Tuning a minibinder against the thioesterase FadM

The target, long-chain acyl-CoA thioesterase FadM from Bacillales: MQVSLEIIVRSTEIDVNGHVNNAKYLEYMEWGREEWYERADLPYDRFLAMGIQTVTVNININYRRECRQGDHLTIWTKPLRRGRTSFVLKQEILNERGEVAADAEVTSVCMDVATRRSRPLPDELARYFPTYNPDESSGGPQDPAGKAG

The starting 93-residue binder: SLISDRRLRDSDGREYRVYITIDDDDFDDLIDDGERLFRRIIRLFPDDLPGINQNFWFDFDDEVYYIRITINGRFSFEIRIDRDGIRIRILSS

Co-folded model of the target and the binder:
């Protein structure tokens, strides 16, 4: 399930150089993930009713193109892969020409609110992910050895 | 409060000031707000789009935050934040 959010860059979102600040791209992506959860029928209150809190444990983002006030941007969010307790959403921000301004992989973990330990994804969330990797890292301080080549 | 004020220099002589403060009272709440910390820190760097990669990790078990910033595929450094302090190290220059 891929979800889009369209925004128009406002004057309060521009740095002194006339461009969208890099931190603002992250904020747009956060809004895009909120839209994805809403569309998946998994708003924050529903997670709490299951005793679950999602915690963002990794964001890997590439900034590729500048954006300016008045630009129409489309934030795309899709499920990419999951592990037992973690899941990855792929996000892209597209400009009006269909070019990628920024792209990211965002890894989150399901945490049991009562114990504050990671727990398996509920079926209501797991069903959206096309790829299951039981060894998927929930995040960590090191780059994977051997994959970077 | 945790405080770090560092100046880093890449191989081309460009200088980057990394100034970070974290209120000790707020550190326990950062588990839900680590993304906000990430956004605050990346505002400190030059607007050198394109060619910037930023990678944020939160080690949930140890409550440690890592932010790696790579500029133009060449200059990389890492910011490590935990309850005991803020450490910055150059990974490649």
């Amino acid at each position: 399930m891929q979800v889009s959010l369209e925004i128009i860059v406002r004057s309060t979102e521009i740095d002194v150089n006339g461009h969208v600040n890099n931190a603002k791209y992250l904020e747009y992506m956060e809004w895009g993930r909120e839209e994805w959860y809403e569309r998946a029928d998994l708003p924050y209150d529903r997670f709490l009713a299951m005793g679950i809190q999602t915690v963002t444990v990794n964001i890997n983002i590439n900034y590729r193109r500048e954006c300016r006030q008045g630009d129409h941007l489309t934030i795309w969010t899709k499920p990419l892969r999951r592990g037992r307790t973690s899941f990855v959403l792929k996000q892209e921000i597209l400009n009006e020409r269909g070019e990628v301004a920024a792209d990211a992989e965002v890894t989150s973990v399901c945490m049991d609110v009562a114990t504050r330990r990671s727990r398996p994804l509920p079926d209501e969330l797991a069903r959206y992910f096309p790829t299951y990797n039981p060894d998927e890292s929930s995040g960590g301080p090191q780059d994977p050895a051997g994959k970077a080549g | 409060s945790l405080i770090s004020d560092r100046r880093l220099r890449d191989s081309d002589g460009r200088e980057y000031r990394v100034y970070i403060t974290i209120d000790d009272d707020d550190f326990d709440d950062l588990i839900d707000d680590g993304e906000r910390l990430f956004r605050r820190i990346i505002r400190l760097f030059p607007d050198d789009l394109p060619g910037i990669n930023q990678n944020f990790w939160f080690d949930f078990d140890d409550e440690v935050y890592y932010i790696r910033i790579t500029i133009n595929g060449r200059f990389s450094f890492e910011i490590r934040i935990d309850r005991d302090g803020i450490r910055i190290r150059i990974l490649s220059s």

The site had two main parts. The binder's third strand paired with the target strand from Val57 to Tyr63, while its first helix lay against the target helix carrying Leu26, Glu27 and Glu30. Nothing was measured in a lab; structures and outcomes alike were computed. Below, changed residues are always the binder's, and the partners they touch are the target's.

The first candidate combined Ile52Ser and Phe56Leu in the pairing strand, where the old residues rested on Tyr63 and Ile59. The predicted call: far worse. No reliable pose emerged, so blaming the small, polar serine is only a guess.

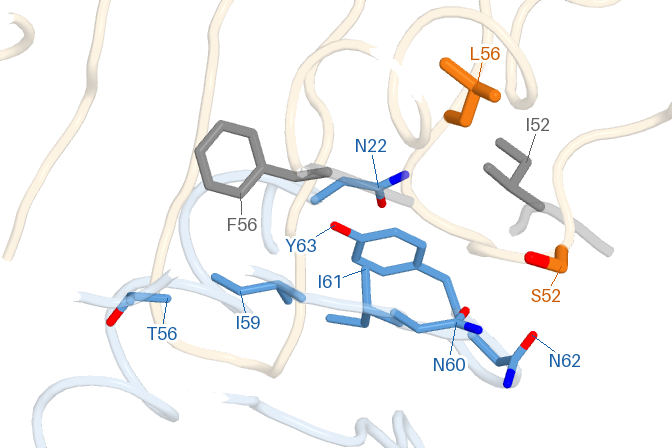
Ile52Ser and Phe56Leu overlaid on the earlier pose near target Ile59 and Tyr63, with old side chains gray, new ones orange and target residues blue. Only one of the repeated predictions is pictured each time, with dashes for its possible hydrogen bonds; a bond that most other predictions lack is treated as absent in the text.

Next came Glu35Met, Pro50Trp and Phe56Thr. Glu35 had formed a salt bridge with Arg33, Pro50 had touched Arg64, and Phe56 had covered Ile59. The variant was predicted to associate far less readily. Tryptophan spread across Tyr25 and Tyr63 to Glu66, but methionine found no lasting partner and threonine kept only backbone bonds. Those losses may have outweighed the gain.

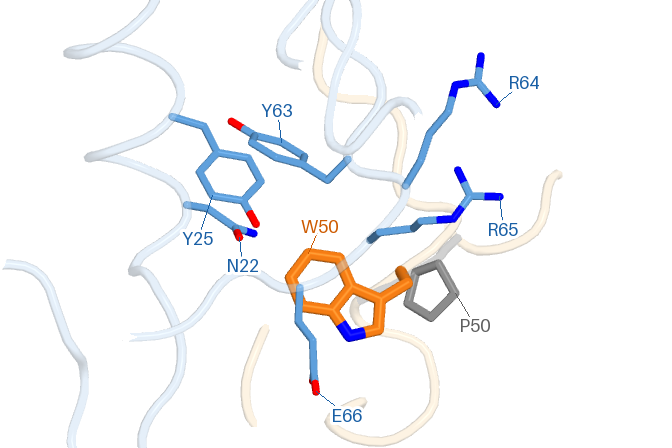
Pro50Trp beside target Tyr25 and Tyr63 to Glu66.

Gln54Glu, Phe56Asn and Glu78Phe replaced residues that hydrogen-bonded to Tyr63, covered Ile59 and grazed Pro141, respectively. The modelled outcome was a greatly destabilized complex, with no trustworthy pose. Charge and polarity probably suited this hydrophobic stretch poorly.

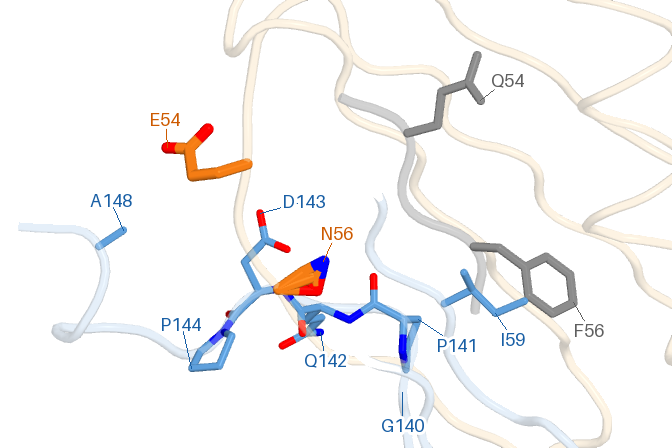
Gln54Glu and Phe56Asn overlaid on the earlier pose, with target Ile59 and Gly140 to Pro144.

Gln54Met alone replaced the glutamine bonded to Tyr63. With it in the binder, predicted affinity rose, making this the running best. Methionine kept the backbone bond to Ile61 and still leaned on Tyr63, suggesting that nonpolar contact served better here than a side-chain hydrogen bond.

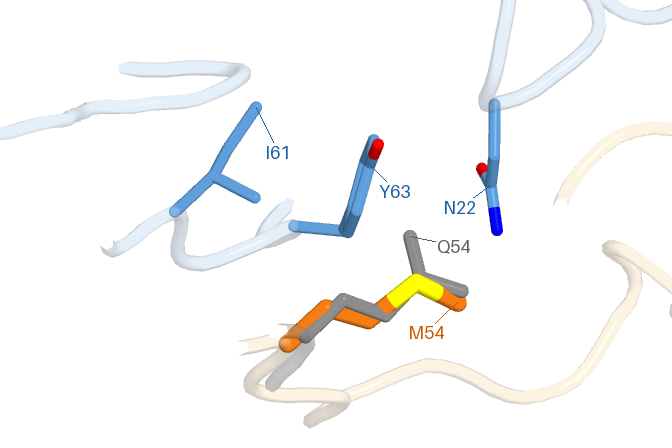
Gln54Met beside target Ile61 and Tyr63.

Arg39Ile, Pro46Lys and Asn53Ile followed. Helix residue Arg39 had paired with Glu30, Pro46 had no steady partner, and Asn53 had hydrogen-bonded to Asn60, Asn62 and the Ile61 backbone. The computed call: worse. Lysine only brushed Asp15 and Asn17, and the isoleucines could not make the old polar bonds, which likely explains the drop.

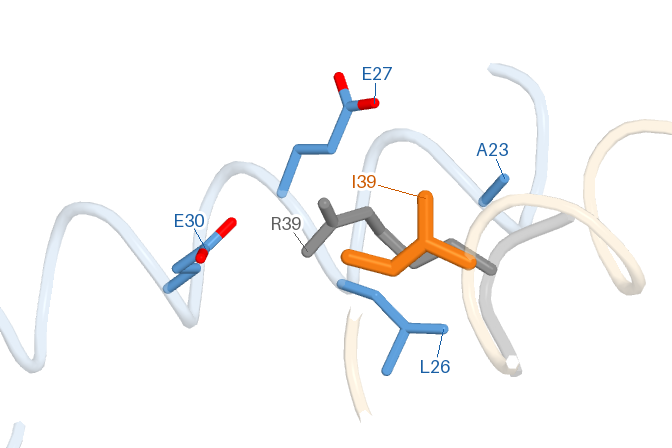
Arg39Ile facing target Leu26, Glu27 and Glu30.

Phe38Glu and Trp57Leu removed two aromatics, one against Leu26, Ile59 and Ile61, the other against Asn58 and the tail at Gly139 to Pro141. This variant was expected to associate less readily. Glutamate put charge against Leu26 and Ile59, while leucine lost the tail; either could have been costly.

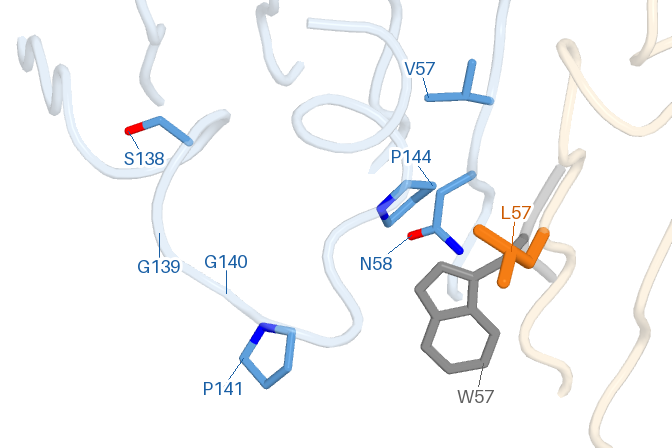
Trp57Leu near target Asn58 and Gly139 to Pro141.

Arg39Tyr replaced the arginine that lay across Leu26 and Glu27 to reach Glu30. The predicted outcome was a less stable complex. Tyrosine hydrogen-bonded to Glu30 and the Leu26 backbone, but neutral bonds apparently could not substitute for positive charge at this acidic patch.

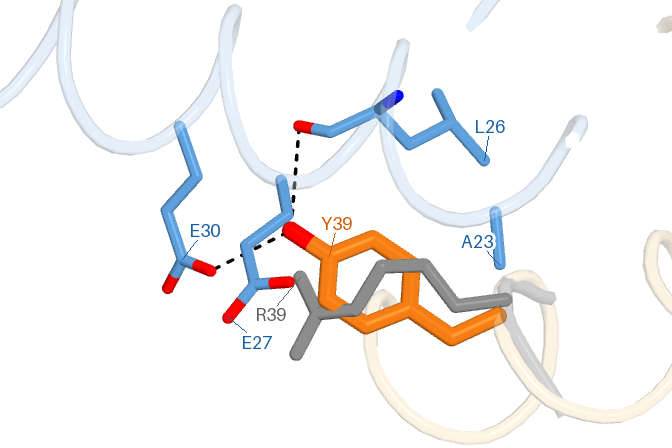
Arg39Tyr facing target Leu26 and Glu30.

Asp32His, Glu35His and Phe56Tyr altered the salt-bridge partners of Arg116 and Arg33, plus the ring on Ile59. With these in, modelled affinity fell. Tyrosine preserved strand pairing, while the histidines hydrogen-bonded to Arg116 and Glu30. Losing both salt bridges is a plausible cause, though not an isolated one.

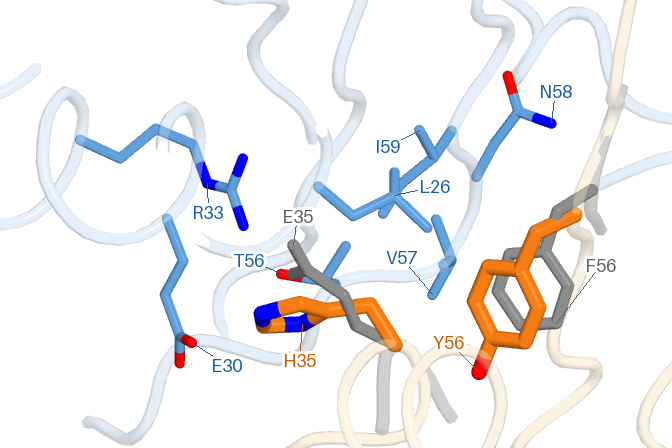
Glu35His and Phe56Tyr near target Glu30, Arg33 and Ile59.

Phe45Tyr added a hydroxyl to a loop residue with no lasting target contact. The predicted call: about the same, so it was not kept. Tyrosine stayed clear too, presumably leaving the hydroxyl little to do.

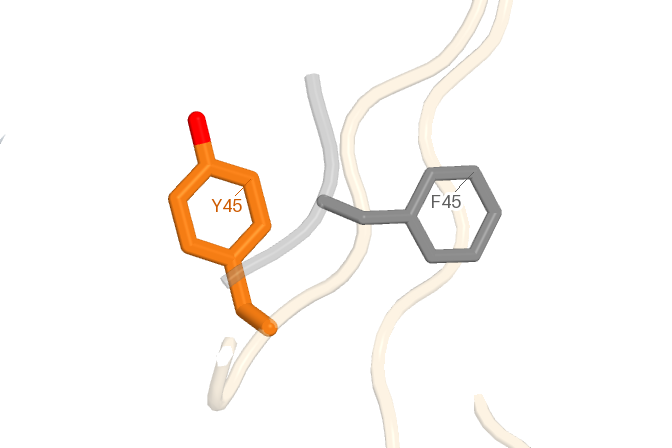
Phe45Tyr, with the old binder overlaid on the new pose and no target residue close enough to draw.

Ile52Leu and Tyr66Thr changed residues resting on Tyr63 and Pro141. The variant was predicted to associate about as readily as the running best, which stayed. The pose shifted and threonine let go of Pro141, but leucine held Tyr63, suggesting that a similar hydrophobe could serve there.

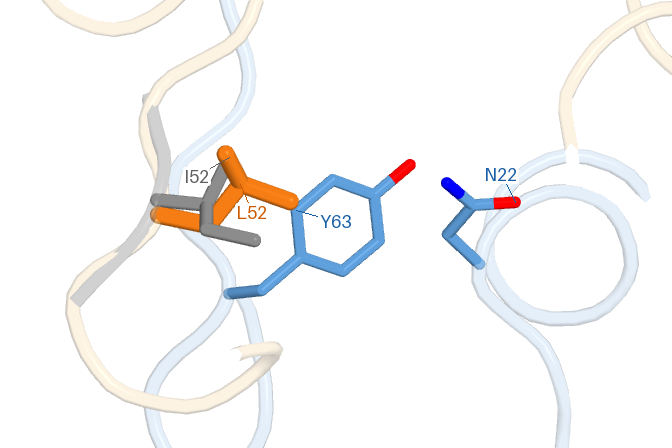
Ile52Leu beside target Asn22 and Tyr63.

Phe56Leu returned with Leu91Tyr, the first position on Ile59, the second off the interface. Computed stability was essentially unchanged, and neither was kept. Leucine maintained the backbone bonds and Ile59 contact, which points toward Ile52Ser as the first candidate's problem, although the backgrounds differed.

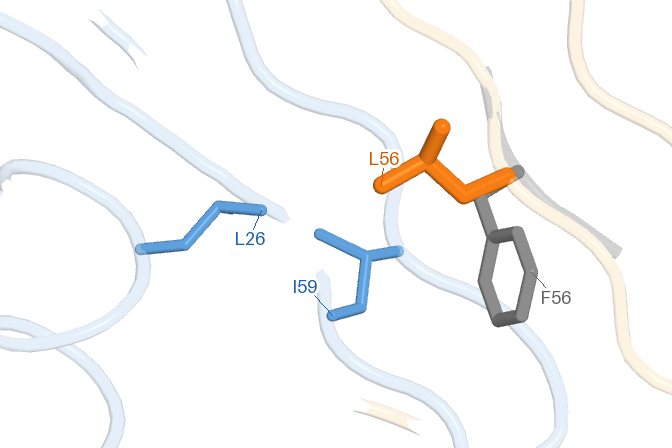
Phe56Leu beside target Leu26 and Ile59.

Arg89Gly removed a last-strand side chain that had no steady target partner. With glycine in place, predicted affinity fell. It made no contact either, so direct interactions don't explain this; glycine may have loosened the binder's sheet.

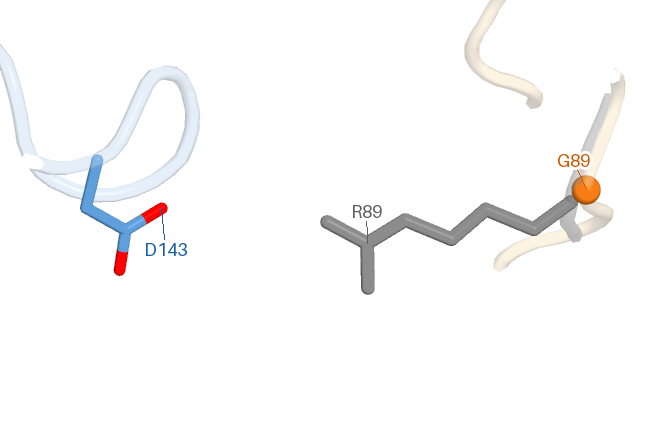
Arg89Gly with target Asp143.

Leu91Ala trimmed another noncontacting residue on that strand. The modelled call: no real difference, and it was left behind. Alanine also stayed off the target, so size there seemed unimportant.

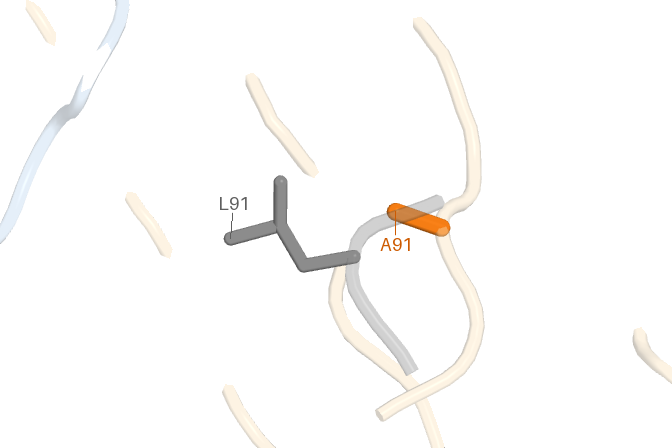
Leu91Ala, with no target residue close enough to draw.

Asn53Ser shortened the side chain bonded to Asn60, Ile61 and Asn62. The variant was expected to associate less readily. Serine merely skimmed Ile61 and Asn62, probably too short to sustain the hydrogen-bond network.

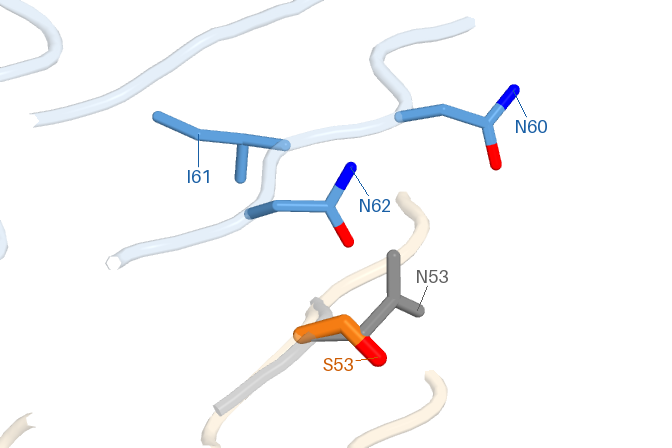
Asn53Ser opposite target Asn60, Ile61 and Asn62.

Phe38Val and Asp48Ser replaced the ring on Leu26, Ile59 and Ile61 and a loop acid grazing Asn17 and Glu66. The predicted outcome was a more stable complex, and both were carried forward. Valine scarcely reached Leu26, and serine just brushed Glu66. Removing negative charge near that glutamate may have helped, but neither change was tested alone.

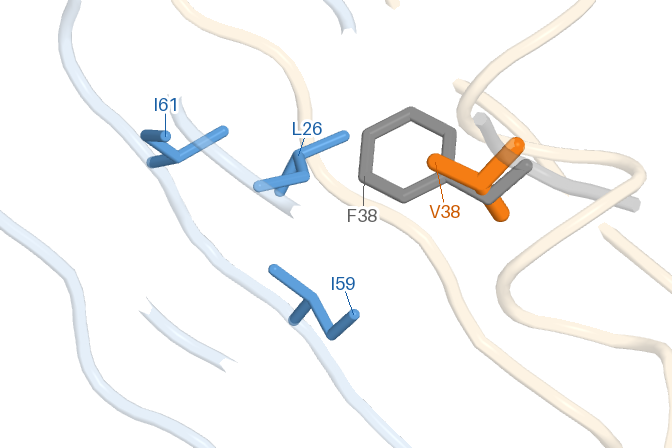
Phe38Val near target Leu26, Ile59 and Ile61.

Val38Phe and Ser48Arg revisited those lightly touching positions, alongside Trp57Gln, where tryptophan had spanned Asn58 and the tail. With all three in, computed affinity rose, giving a new running best. Phenylalanine settled on Leu26, glutamine hydrogen-bonded to Asn58, and arginine had no fixed partner. The pose shifted, bringing binder Ile31 onto target Met111 and binder Arg36 to target Glu30, so the benefit may have come from reseating the whole interface.

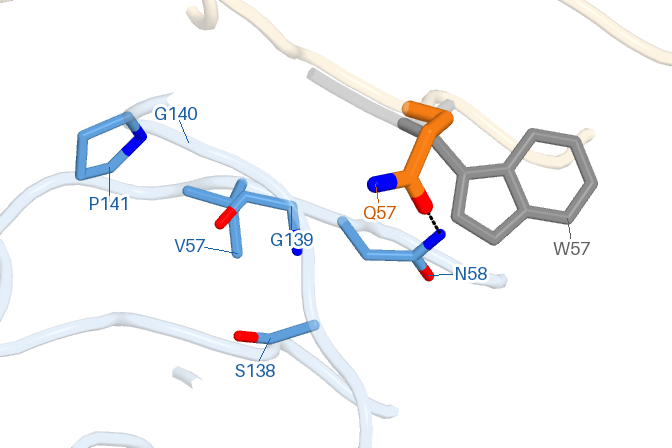
Trp57Gln near target Asn58 and Ser138 to Pro141.

Arg39Tyr and Gln57Trp then replaced the partners of Glu30 and Asn58. The predicted call: far worse. Tyrosine again traded a salt bridge for hydrogen bonds, tryptophan lay on Gly140 and Pro141, and binder Ile31 left target Val55 and Met111. Together they may have undone the new seating.

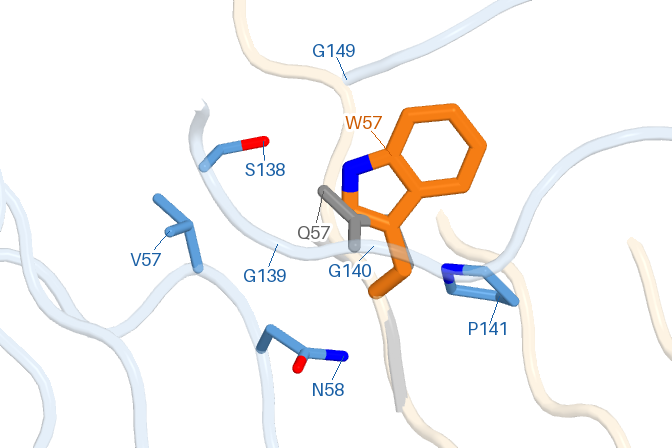
Gln57Trp near target Asn58, Gly140 and Pro141.

Ile52Trp and Asp59Asn changed one residue on Tyr63 and another bonded to Gly140 and Gln142. The variant was predicted to associate about as readily, and was not kept. Tryptophan retained the backbone bond without the side-chain contact, and asparagine kept the tail bonds, suggesting that they needed no charge.

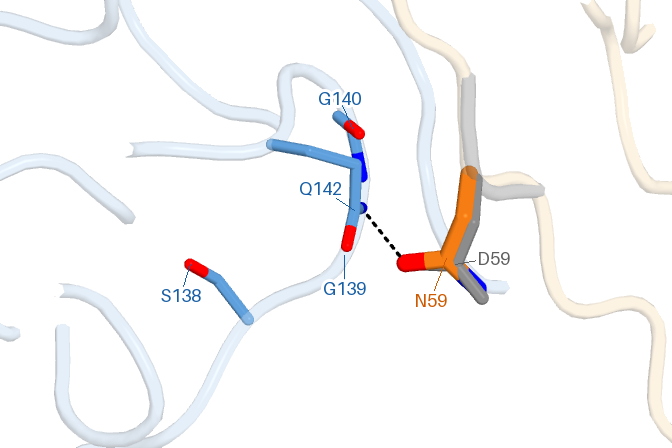
Asp59Asn beside target Gly140 and Gln142.

The overall best came from the Val38Phe, Ser48Arg and Trp57Gln candidate. It was predicted to be far better than the start, from which it differed by Asp48Arg, Gln54Met and Trp57Gln.

Its sequence: SLISDRRLRDSDGREYRVYITIDDDDFDDLIDDGERLFRRIIRLFPDRLPGINMNFQFDFDDEVYYIRITINGRFSFEIRIDRDGIRIRILSS

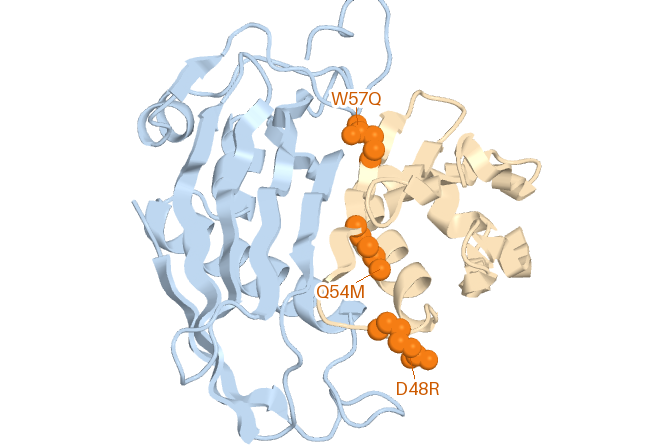
The final complex, with the target pale blue, the binder pale orange and side chains differing from the start as orange spheres.

The predictions favored a binder strand, Gly51 to Phe60, that paired backbone to backbone with the target's strand and tail. Along it they preferred asparagine at 53 for target Asn60 and Asn62, hydrophobes at 52 and 54 near target Tyr63, and phenylalanine or leucine at 56 over target Ile59. On the binder helix they favored Arg39 opposite target Glu30. Support for binder Glu35 opposite target Arg33, glutamine at 57 and a nonacidic residue at 48 came only from combined changes. They disfavored tyrosine at 39, serine at 53 and glycine at 89 and, less certainly, small polar or acidic residues at binder positions 38, 52, 54 and 56.